The target is the Cas4 family exonuclease from Klausavirus.

Target sequence: MTTYPQPLRDLATLVVTAQHAWTTETELQASIAETLKAAGLDPTREVVLSGGLGRVDLMVGKVGVEVKIKGSWQQLTRQVMRYTHAPEIGALLVITTKAAHAQNVPVQANGKPILTVFLNGAF

Starting minibinder sequence: MKKEIKEAIKKYAEAVAKRIYGEGEGSIEKANKALSKADPDGFIQNVLMLYYQLPDMSFEELLEILKKRLSKEEAEEFVKEFKYHLEKAIKKYQ

Co-folded model of the target and the binder:
């Protein structure tokens, strides 16, 4: 059984219990950012990671937040593994609309927790 | 409480018990399909999936999350049903 740090659990709960209206991945990212901002947090969007390791959709402190509405869990796994090498990332929250992502993406990498949660898009 | 929601509660509780105490992943696909009709805004599915991903969540935490959209009475009925099926499912691994 994997135990996650409370801040990561709180972010996940906040996002999946909020109401989101979207048709594109970008719209979902914006909706999540607004949810976090309304809760008094300070999300930064489209953050480029050191070392050419990529760009994460949102950052809250040292938590990277990645949003996925398509793609394979194998592609997502490679992406999140890459992100865990960045010193800016202390933990990852993945918000996905595909159950396979939530069931198959690793729960940690490089000593950093990865919490992948399912979000049904119909709120 | 609707039949589809009760069945989903049972299936998710069984899947949680299997994930923690058994071998492999539990089966939630049929529960998710049934929920699509009974849970049109997806809230119930999101909460059940959240518990599946965070099975150390207490029943009190689950109750408070459910109360964001359900009445106190509905949330309490849900937690009672979920707790019943989880405790029953755990016994299969003892």
């Amino acid at each position: 059984m994997t135990t996650y740090p409370q801040p990561l659990r709180d972010l996940a709960t906040l996002v999946v219990t909020a109401q989101h209206a979207w048709t594109t991945e970008t719209e979902l990212q914006a909706s999540i950012a607004e949810t976090l901002k309304a809760a008094g947090l300070d999300p930064t969007r489209e953050v480029v990671l050191s070392g050419g390791l990529g760009r994460v959709d949102l950052m809250v402190g040292k938590v990277g937040v990645e949003v996925k509405i398509k793609g394979s869990w194998q592609q997502l796994t490679r992406q999140v593994m890459r992100y865990t090498h960045a010193p800016e990332i202390g933990a990852l929250l993945v918000i996905t609309t595909k159950a396979a992502h939530a069931q198959n993406v690793p729960v940690q990498a490089n000593g950093k927790p990865i919490l992948t949660v399912f979000l049904n898009g119909a709120f | 409480m609707k039949k589809e929601i009760k069945e989903a509660i049972k299936k998710y509780a069984e899947a949680v018990a299997k994930r923690i105490y058994g071998e492999g992943e539990g089966s939630i696909e049929k529960a998710n399909k049934a929920l699509s009709k009974a849970d049109p805004d997806g809230f119930i599915q999101n909460v059940l999936m959240l518990y599946y991903q965070l099975p150390d969540m207490s029943f009190e935490e689950l109750l408070e999350i459910l109360k964001k959209r359900l009445s106190k009475e509905e949330a309490e009925e849900f937690v009672k049903e979920f707790k019943y099926h989880l405790e029953k499912a755990i016994k299969k691994y003892q």

All structures, and the effect of every edit to the binder, are inferred by computation rather than measured.

## Mutant 1

Modelling p.Asp41Asn with p.Met49Ile suggests poorer binding to the target. Asn41, in a loop, moves closer to target Phe123, and Ile49, in helix 3, rests on target Phe118 as methionine does. Packing is lost elsewhere, however, at target Met1, Ala102 and Asn120. Neither edit can be blamed alone, and the starting design remains the incumbent.

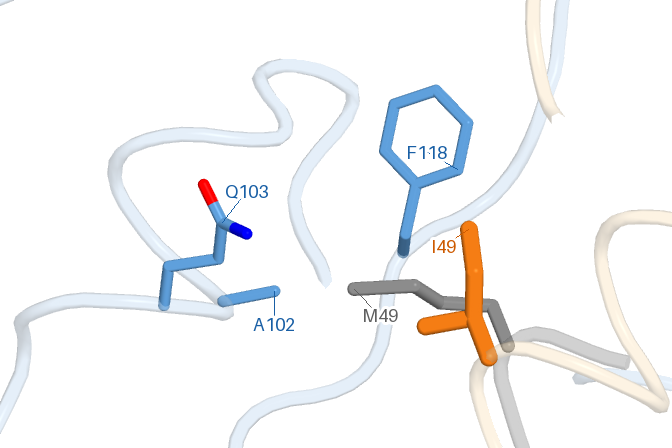
The p.Met49Ile edit beside target Ala102, Gln103 and Phe118, with the old side chain gray, the new one orange and target residues blue. Throughout, dashed lines are the polar contacts of just the one model drawn; only those that persist from model to model count as bonds in the text.

## Mutant 2

The predicted consequence of p.Gly26Tyr with p.Asn46Trp is greatly weakened binding. In the incumbent, loop residue Gly26 only grazes target Gln103, whereas Asn46, in helix 3, hydrogen-bonds to the backbone of target Val16 and Asn120. The mutant cannot be placed reliably on the target, perhaps because a bulky indole cannot reproduce those bonds.

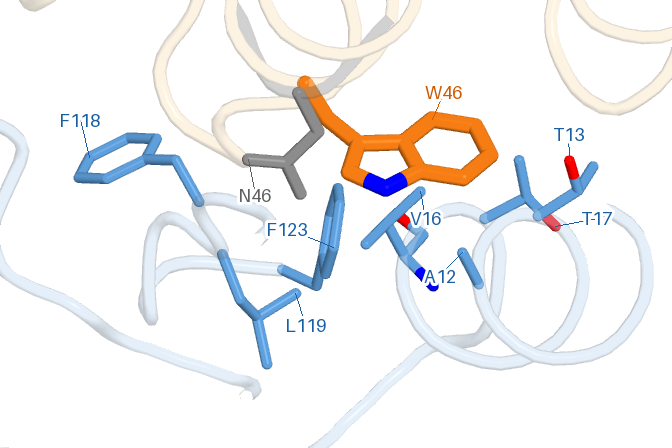
The p.Asn46Trp edit, overlaid on the incumbent's pose near target Val16, Leu119 and Phe123.

## Mutant 3

For p.Tyr12Phe with p.Asn46Arg, the computed effect is favorable for binding. Binder position 12, in helix 1, makes no lasting contact in either form. Arg46 keeps the bonds to the backbone of target Val16 and Asn120, adds one to that of Ala18, and reaches Phe123. A long side chain with several hydrogen-bond donors plausibly suits these backbone carbonyls, although its contribution is not isolated. Both edits are carried forward.

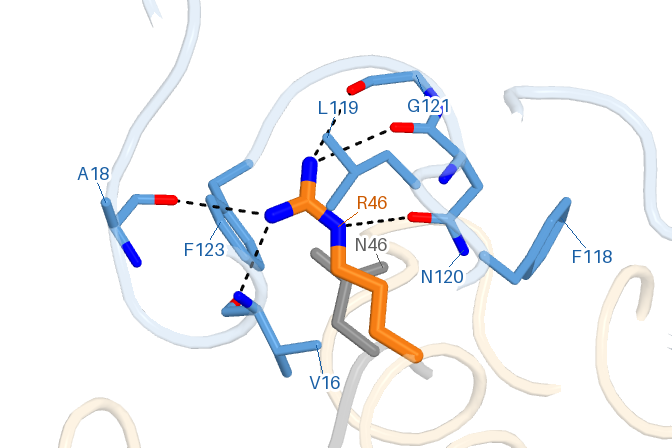
The p.Asn46Arg edit among target Val16, Ala18, Asn120 and Phe123.

## Mutant 4

Together, p.Arg19Leu and p.Glu29Gln are expected to leave the binder holding the target less tightly. Leu19, in helix 1, loses arginine's faint contact with target Val107. Gln29, in helix 2, settles against target Gln103, but binder Asn32 loses its hydrogen bond to that residue, possibly a poor exchange. The incumbent stands.

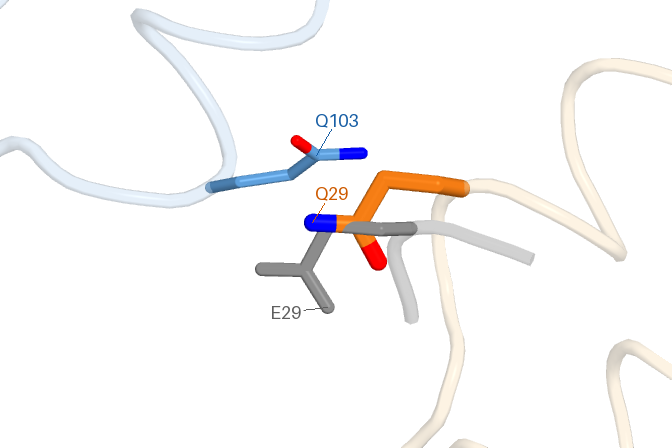
The p.Glu29Gln edit beside target Gln103.

## Mutant 5

The p.Phe43Lys mutant is dropped, as it is predicted to bind worse. Phe43, in helix 3, lies against target Thr17 and Phe123, while lysine only brushes the latter. Binder Arg46 also loses its bond to target Val16 and its packing against Phe123, suggesting that the ring helps organize this region.

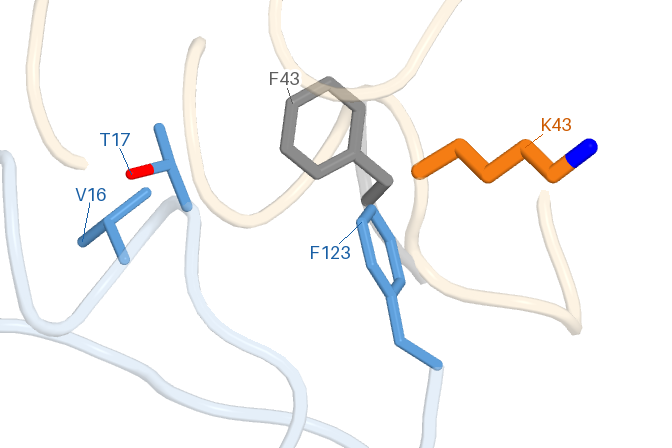
The p.Phe43Lys edit with target Val16, Thr17 and Phe123.

## Mutant 6

If p.Phe43Met is engineered into the binder, the target is predicted to find it a looser partner. Methionine retains the contacts with target Thr17 and Phe123, but binder Met49 and Gln53 lose their packing against target Ala102 and Leu115, respectively. Hydrophobicity alone seems insufficient, and the ring's rigid shape may matter. Phe43 stays.

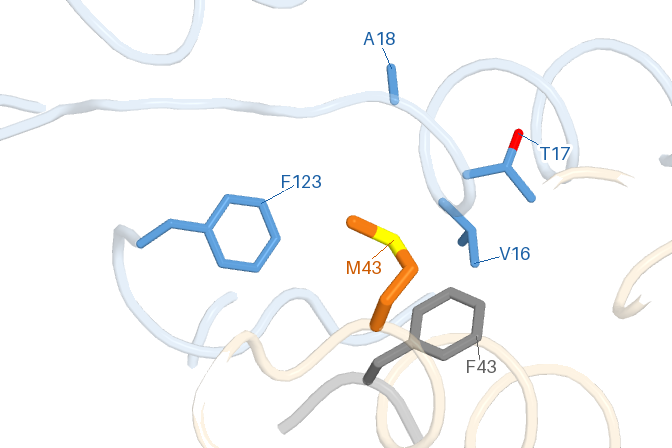
The p.Phe43Met edit with target Val16, Thr17, Ala18 and Phe123.

## Mutant 7

Modelling p.Gln53Pro suggests much better binding to the target. This loop position gives up a hydrogen bond to the backbone of target Ala102 but stays against Leu115. Elsewhere, binder Asp41 gains a backbone hydrogen bond with target Phe123, and binder Arg46 and Leu50 gain packing against target Val16 and Ala12, respectively. Proline may stiffen the loop while offering the target's leucine a nonpolar ring. This mutant becomes the incumbent.

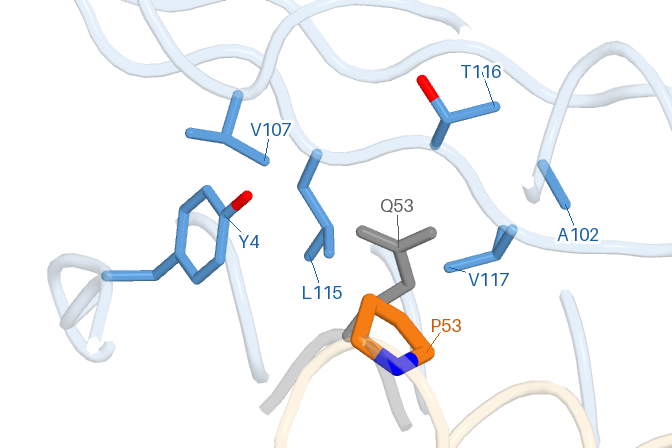
The p.Gln53Pro edit near target Tyr4, Ala102 and Leu115.

## Mutant 8

The predicted consequence of p.Asn32Ala with p.Pro53Ile is sharply weakened binding. Shortening binder residue 32, in helix 2, removes its contacts with target Ala99 and Phe118, and Ile53 only skims target Leu115 and nearby residues. This fits a role for proline's shape, though either edit could be responsible. Neither is kept.

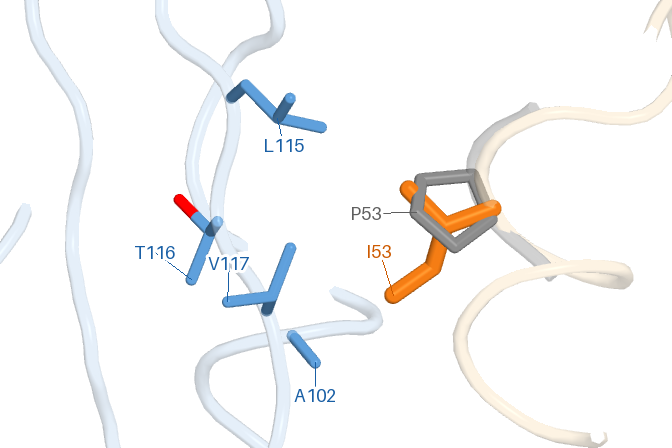
The p.Pro53Ile edit beside target Ala102, Leu115, Thr116 and Val117.

## Mutant 9

For p.Arg19Lys with p.Pro40Tyr, the computed effect is favorable for binding. Arg19, in helix 1, and Pro40, in a loop, lightly touch target Val107 and Ala122, respectively, and neither replacement makes a persistent contact. The edited side chains therefore do not explain the gain, though binder Ile28 acquires a backbone hydrogen bond to target Gln103 and binder Glu29 meets target Ala99. Both edits join the incumbent.

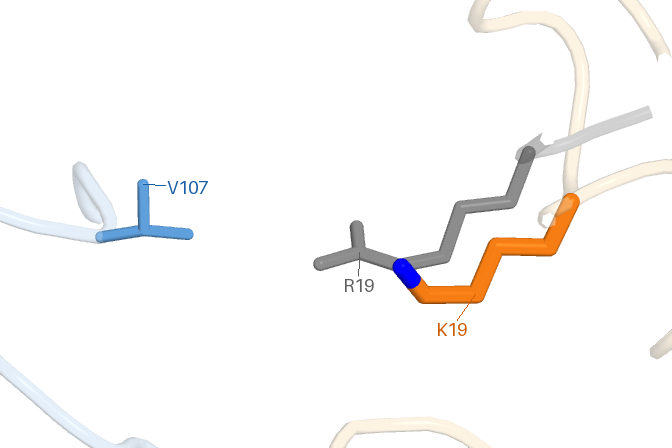
The p.Arg19Lys edit with target Val107.

## Mutant 10

Together, p.Arg46Asn and p.Asp56Glu are expected to leave the binder holding the target far less tightly. In the incumbent, Arg46 bonds to the target backbone and loop residue Asp56 forms a salt bridge with target Arg9. No dependable arrangement emerges for the mutant, which is discarded. Since the starting design docks with Asn46, that reversion may not be the whole cause.

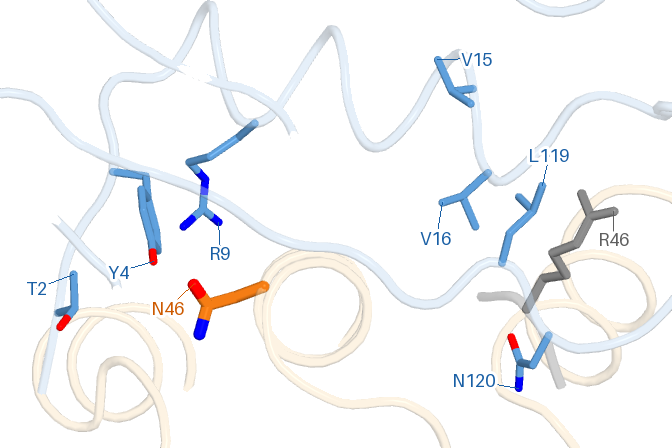
The p.Arg46Asn edit, overlaid on the incumbent's pose with target Val16, Leu119 and Asn120.

## Mutant 11

The mutant carrying p.Asp41Trp and p.Lys68Phe is dropped, with much worse predicted binding. Trp41 loses aspartate's slight contact with target Phe123. Phe68, in helix 4, sits more firmly on target Thr17 than lysine does, but binder Leu50 parts from target Thr13. These modest shifts do not readily explain so large a loss.

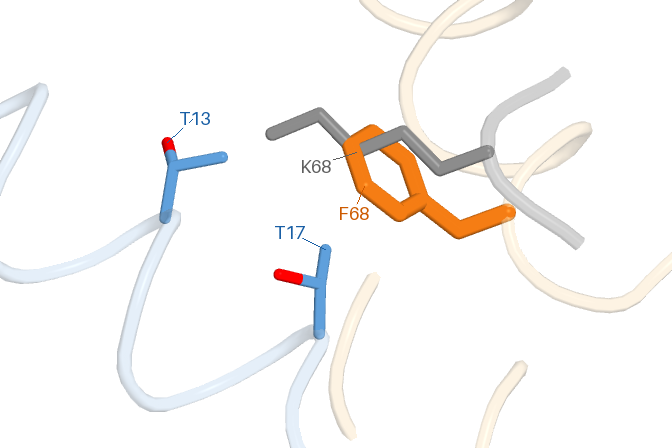
The p.Lys68Phe edit beside target Thr13 and Thr17.

## Mutant 12

If p.Asp56Ser and p.Arg69Asp are introduced, the target is predicted to find the binder a much looser partner. Serine lacks the charge for Asp56's salt bridge to target Arg9, and aspartate lacks the long chain that Arg69, in helix 4, lays against target Phe123. Either loss could matter, but the mutant's placement is uncertain. The incumbent is retained.

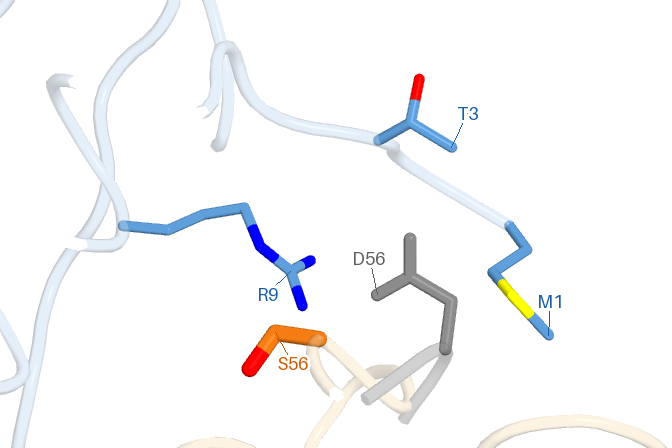
The p.Asp56Ser edit, overlaid on the incumbent's pose with target Met1, Thr3 and Arg9.

## Mutant 13

Modelling p.Leu54Asn with p.Asp56Glu suggests poorer binding to the target. Loop residue Leu54 nestles among target Tyr4, Arg9 and Leu115, whereas polar asparagine keeps only Arg9. Glu56 preserves the negative charge but loses the salt bridge. The loop appears to need both nonpolar bulk and a well-positioned acid, although the effects are not separated. Neither edit is kept.

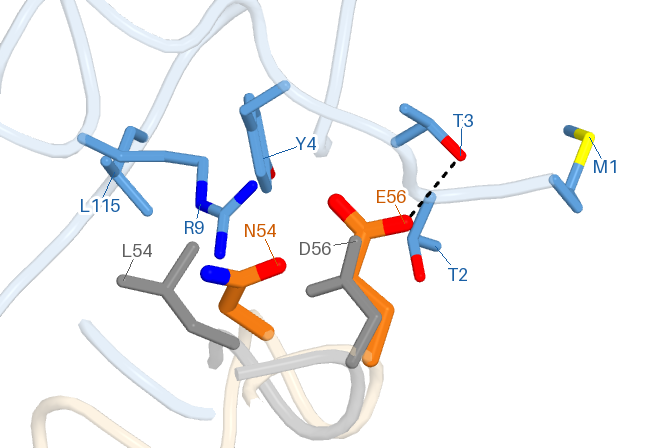
The p.Leu54Asn and p.Asp56Glu edits near target Tyr4, Arg9 and Leu115.

## Mutant 14

The predicted consequence of p.Arg46His with p.Tyr52Thr is greatly weakened binding. Tyr52, in helix 3, only grazes target Gln103, while Arg46 links the backbone of target Val16, Ala18 and Asn120. Histidine is probably too short to span these sites, but there is no trustworthy complex to confirm it. The incumbent stands.

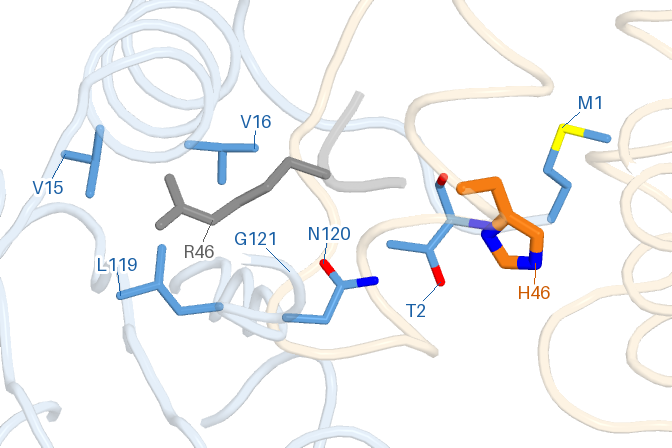
The p.Arg46His edit, overlaid on the incumbent's pose with target Val16, Leu119 and Asn120.

## Mutant 15

For p.Gly42Ile with p.Arg69Ile, the computed effect is strongly unfavorable for binding. Ile42, in helix 3, adds packing against target Asn120, Gly121 and Phe123, while binder residue 69 shifts from target Phe123 to Thr17. Binder Arg46 meanwhile loses its bonds to target Val16 and Ala18. Bulk in place of glycine may displace the arginine at a cost that new packing cannot repay. Both edits are discarded.

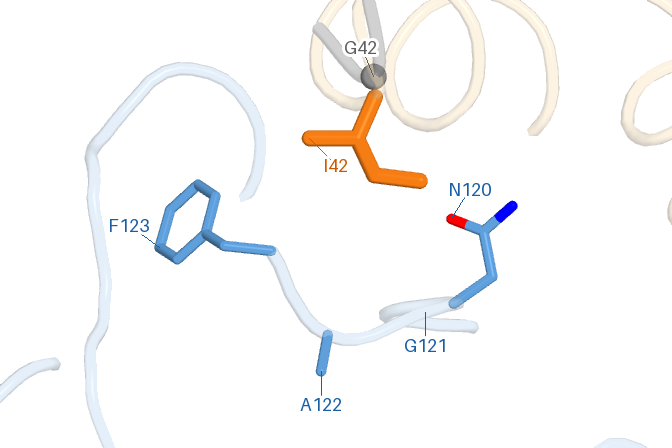
The p.Gly42Ile edit beside target Asn120, Gly121, Ala122 and Phe123.

## Mutant 16

Together, p.Leu50Lys and p.Arg69Pro are expected to leave the binder holding the target far less tightly. Leu50, in helix 3, covers target Thr13 and Val16, where burying a charge would probably be costly. Proline may distort helix 4 as well as remove the contact with target Phe123. The mutant has no well-defined placement and is not kept.

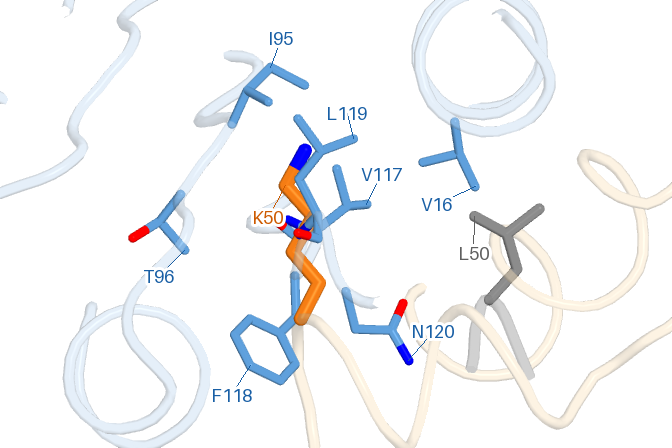
The p.Leu50Lys edit, overlaid on the incumbent's pose with target Val16, Val117 and Phe118.

## Mutant 17

The mutant carrying p.Arg46His and p.Leu50His is dropped, as it is predicted to bind much worse. Histidines replace both the arginine that bonds to the target backbone and the leucine that covers target Thr13 and Val16. Shorter reach and greater polarity, respectively, are plausible causes, but the complex is too uncertain to interpret.

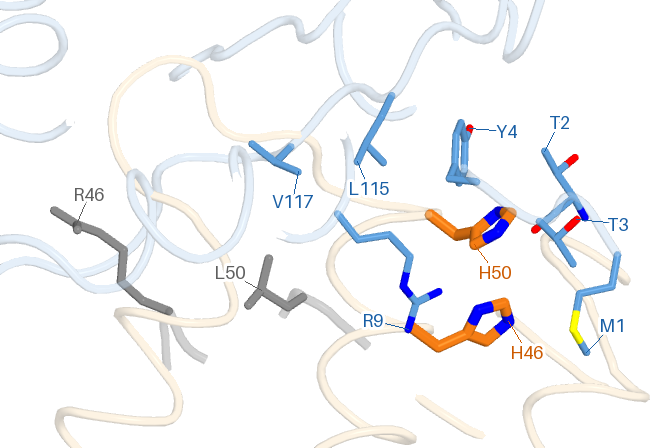
The p.Arg46His and p.Leu50His edits, overlaid on the incumbent's pose with target Tyr4, Arg9, Leu115 and Val117.

## Mutant 18

If p.Arg46His and p.Ile65Tyr are introduced, the target is predicted to find the binder a far looser partner. Ile65, in helix 4, rests on target Thr13, where tyrosine may be too large. Like the other His46 mutants, this one cannot be positioned reliably, which implicates the loss of Arg46's bonds, although that edit is never tested alone. The incumbent is unchanged.

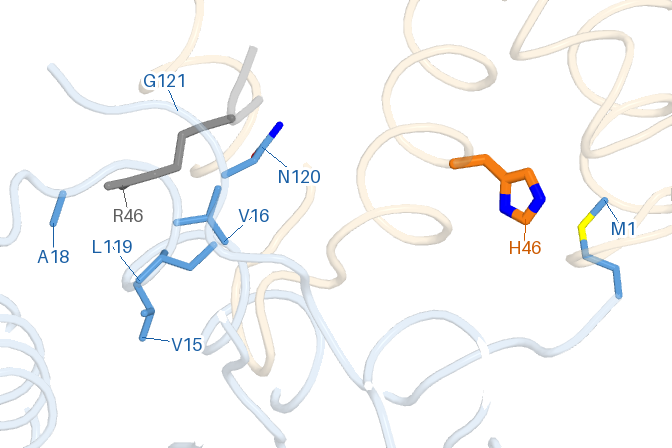
The p.Arg46His edit, overlaid on the incumbent's pose with target Val16, Ala18 and Asn120.

## The resulting design

The best design is mutant 9, which carries p.Tyr12Phe, p.Arg19Lys, p.Pro40Tyr, p.Asn46Arg and p.Gln53Pro. It is predicted to bind far better than the starting design, with a confidently modelled interface. Of its edits, only p.Gln53Pro is tested in isolation.

Final sequence: MKKEIKEAIKKFAEAVAKKIYGEGEGSIEKANKALSKADYDGFIQRVLMLYYPLPDMSFEELLEILKKRLSKEEAEEFVKEFKYHLEKAIKKYQ

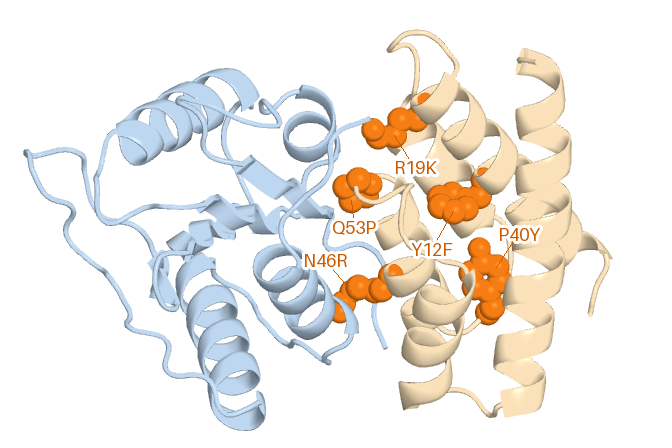
The final complex, with the target pale blue, the binder pale orange and side chains that differ from the start as orange spheres.

The predictions favor a binder whose helix 3 presents arginine at position 46, long enough to bond to the backbone of target Val16, Ala18 and Asn120. Nonpolar side chains surround it: aromatic Phe43 against target Thr17 and Phe123, Met49 against target Phe118, and Leu50 against target Thr13 and Val16. In the following loop they favor Pro53 on target Leu115, Leu54 among target Tyr4, Arg9 and Leu115, and a short acid, Asp56, which joins binder Glu61 in pairing with target Arg9. At the flanks, binder Ile28, Glu29 and Asn32 meet target Gln103, Ala99 and Phe118, and binder Ile65 and Arg69 meet target Thr13 and Phe123.

The predictions disfavor lysine or methionine at binder position 43. On the less certain evidence of paired edits, they also argue against replacing Arg46, Pro53 or Arg69, adding bulk at position 42, placing polar residues at 50 or 54, and changing the length or charge of Asp56.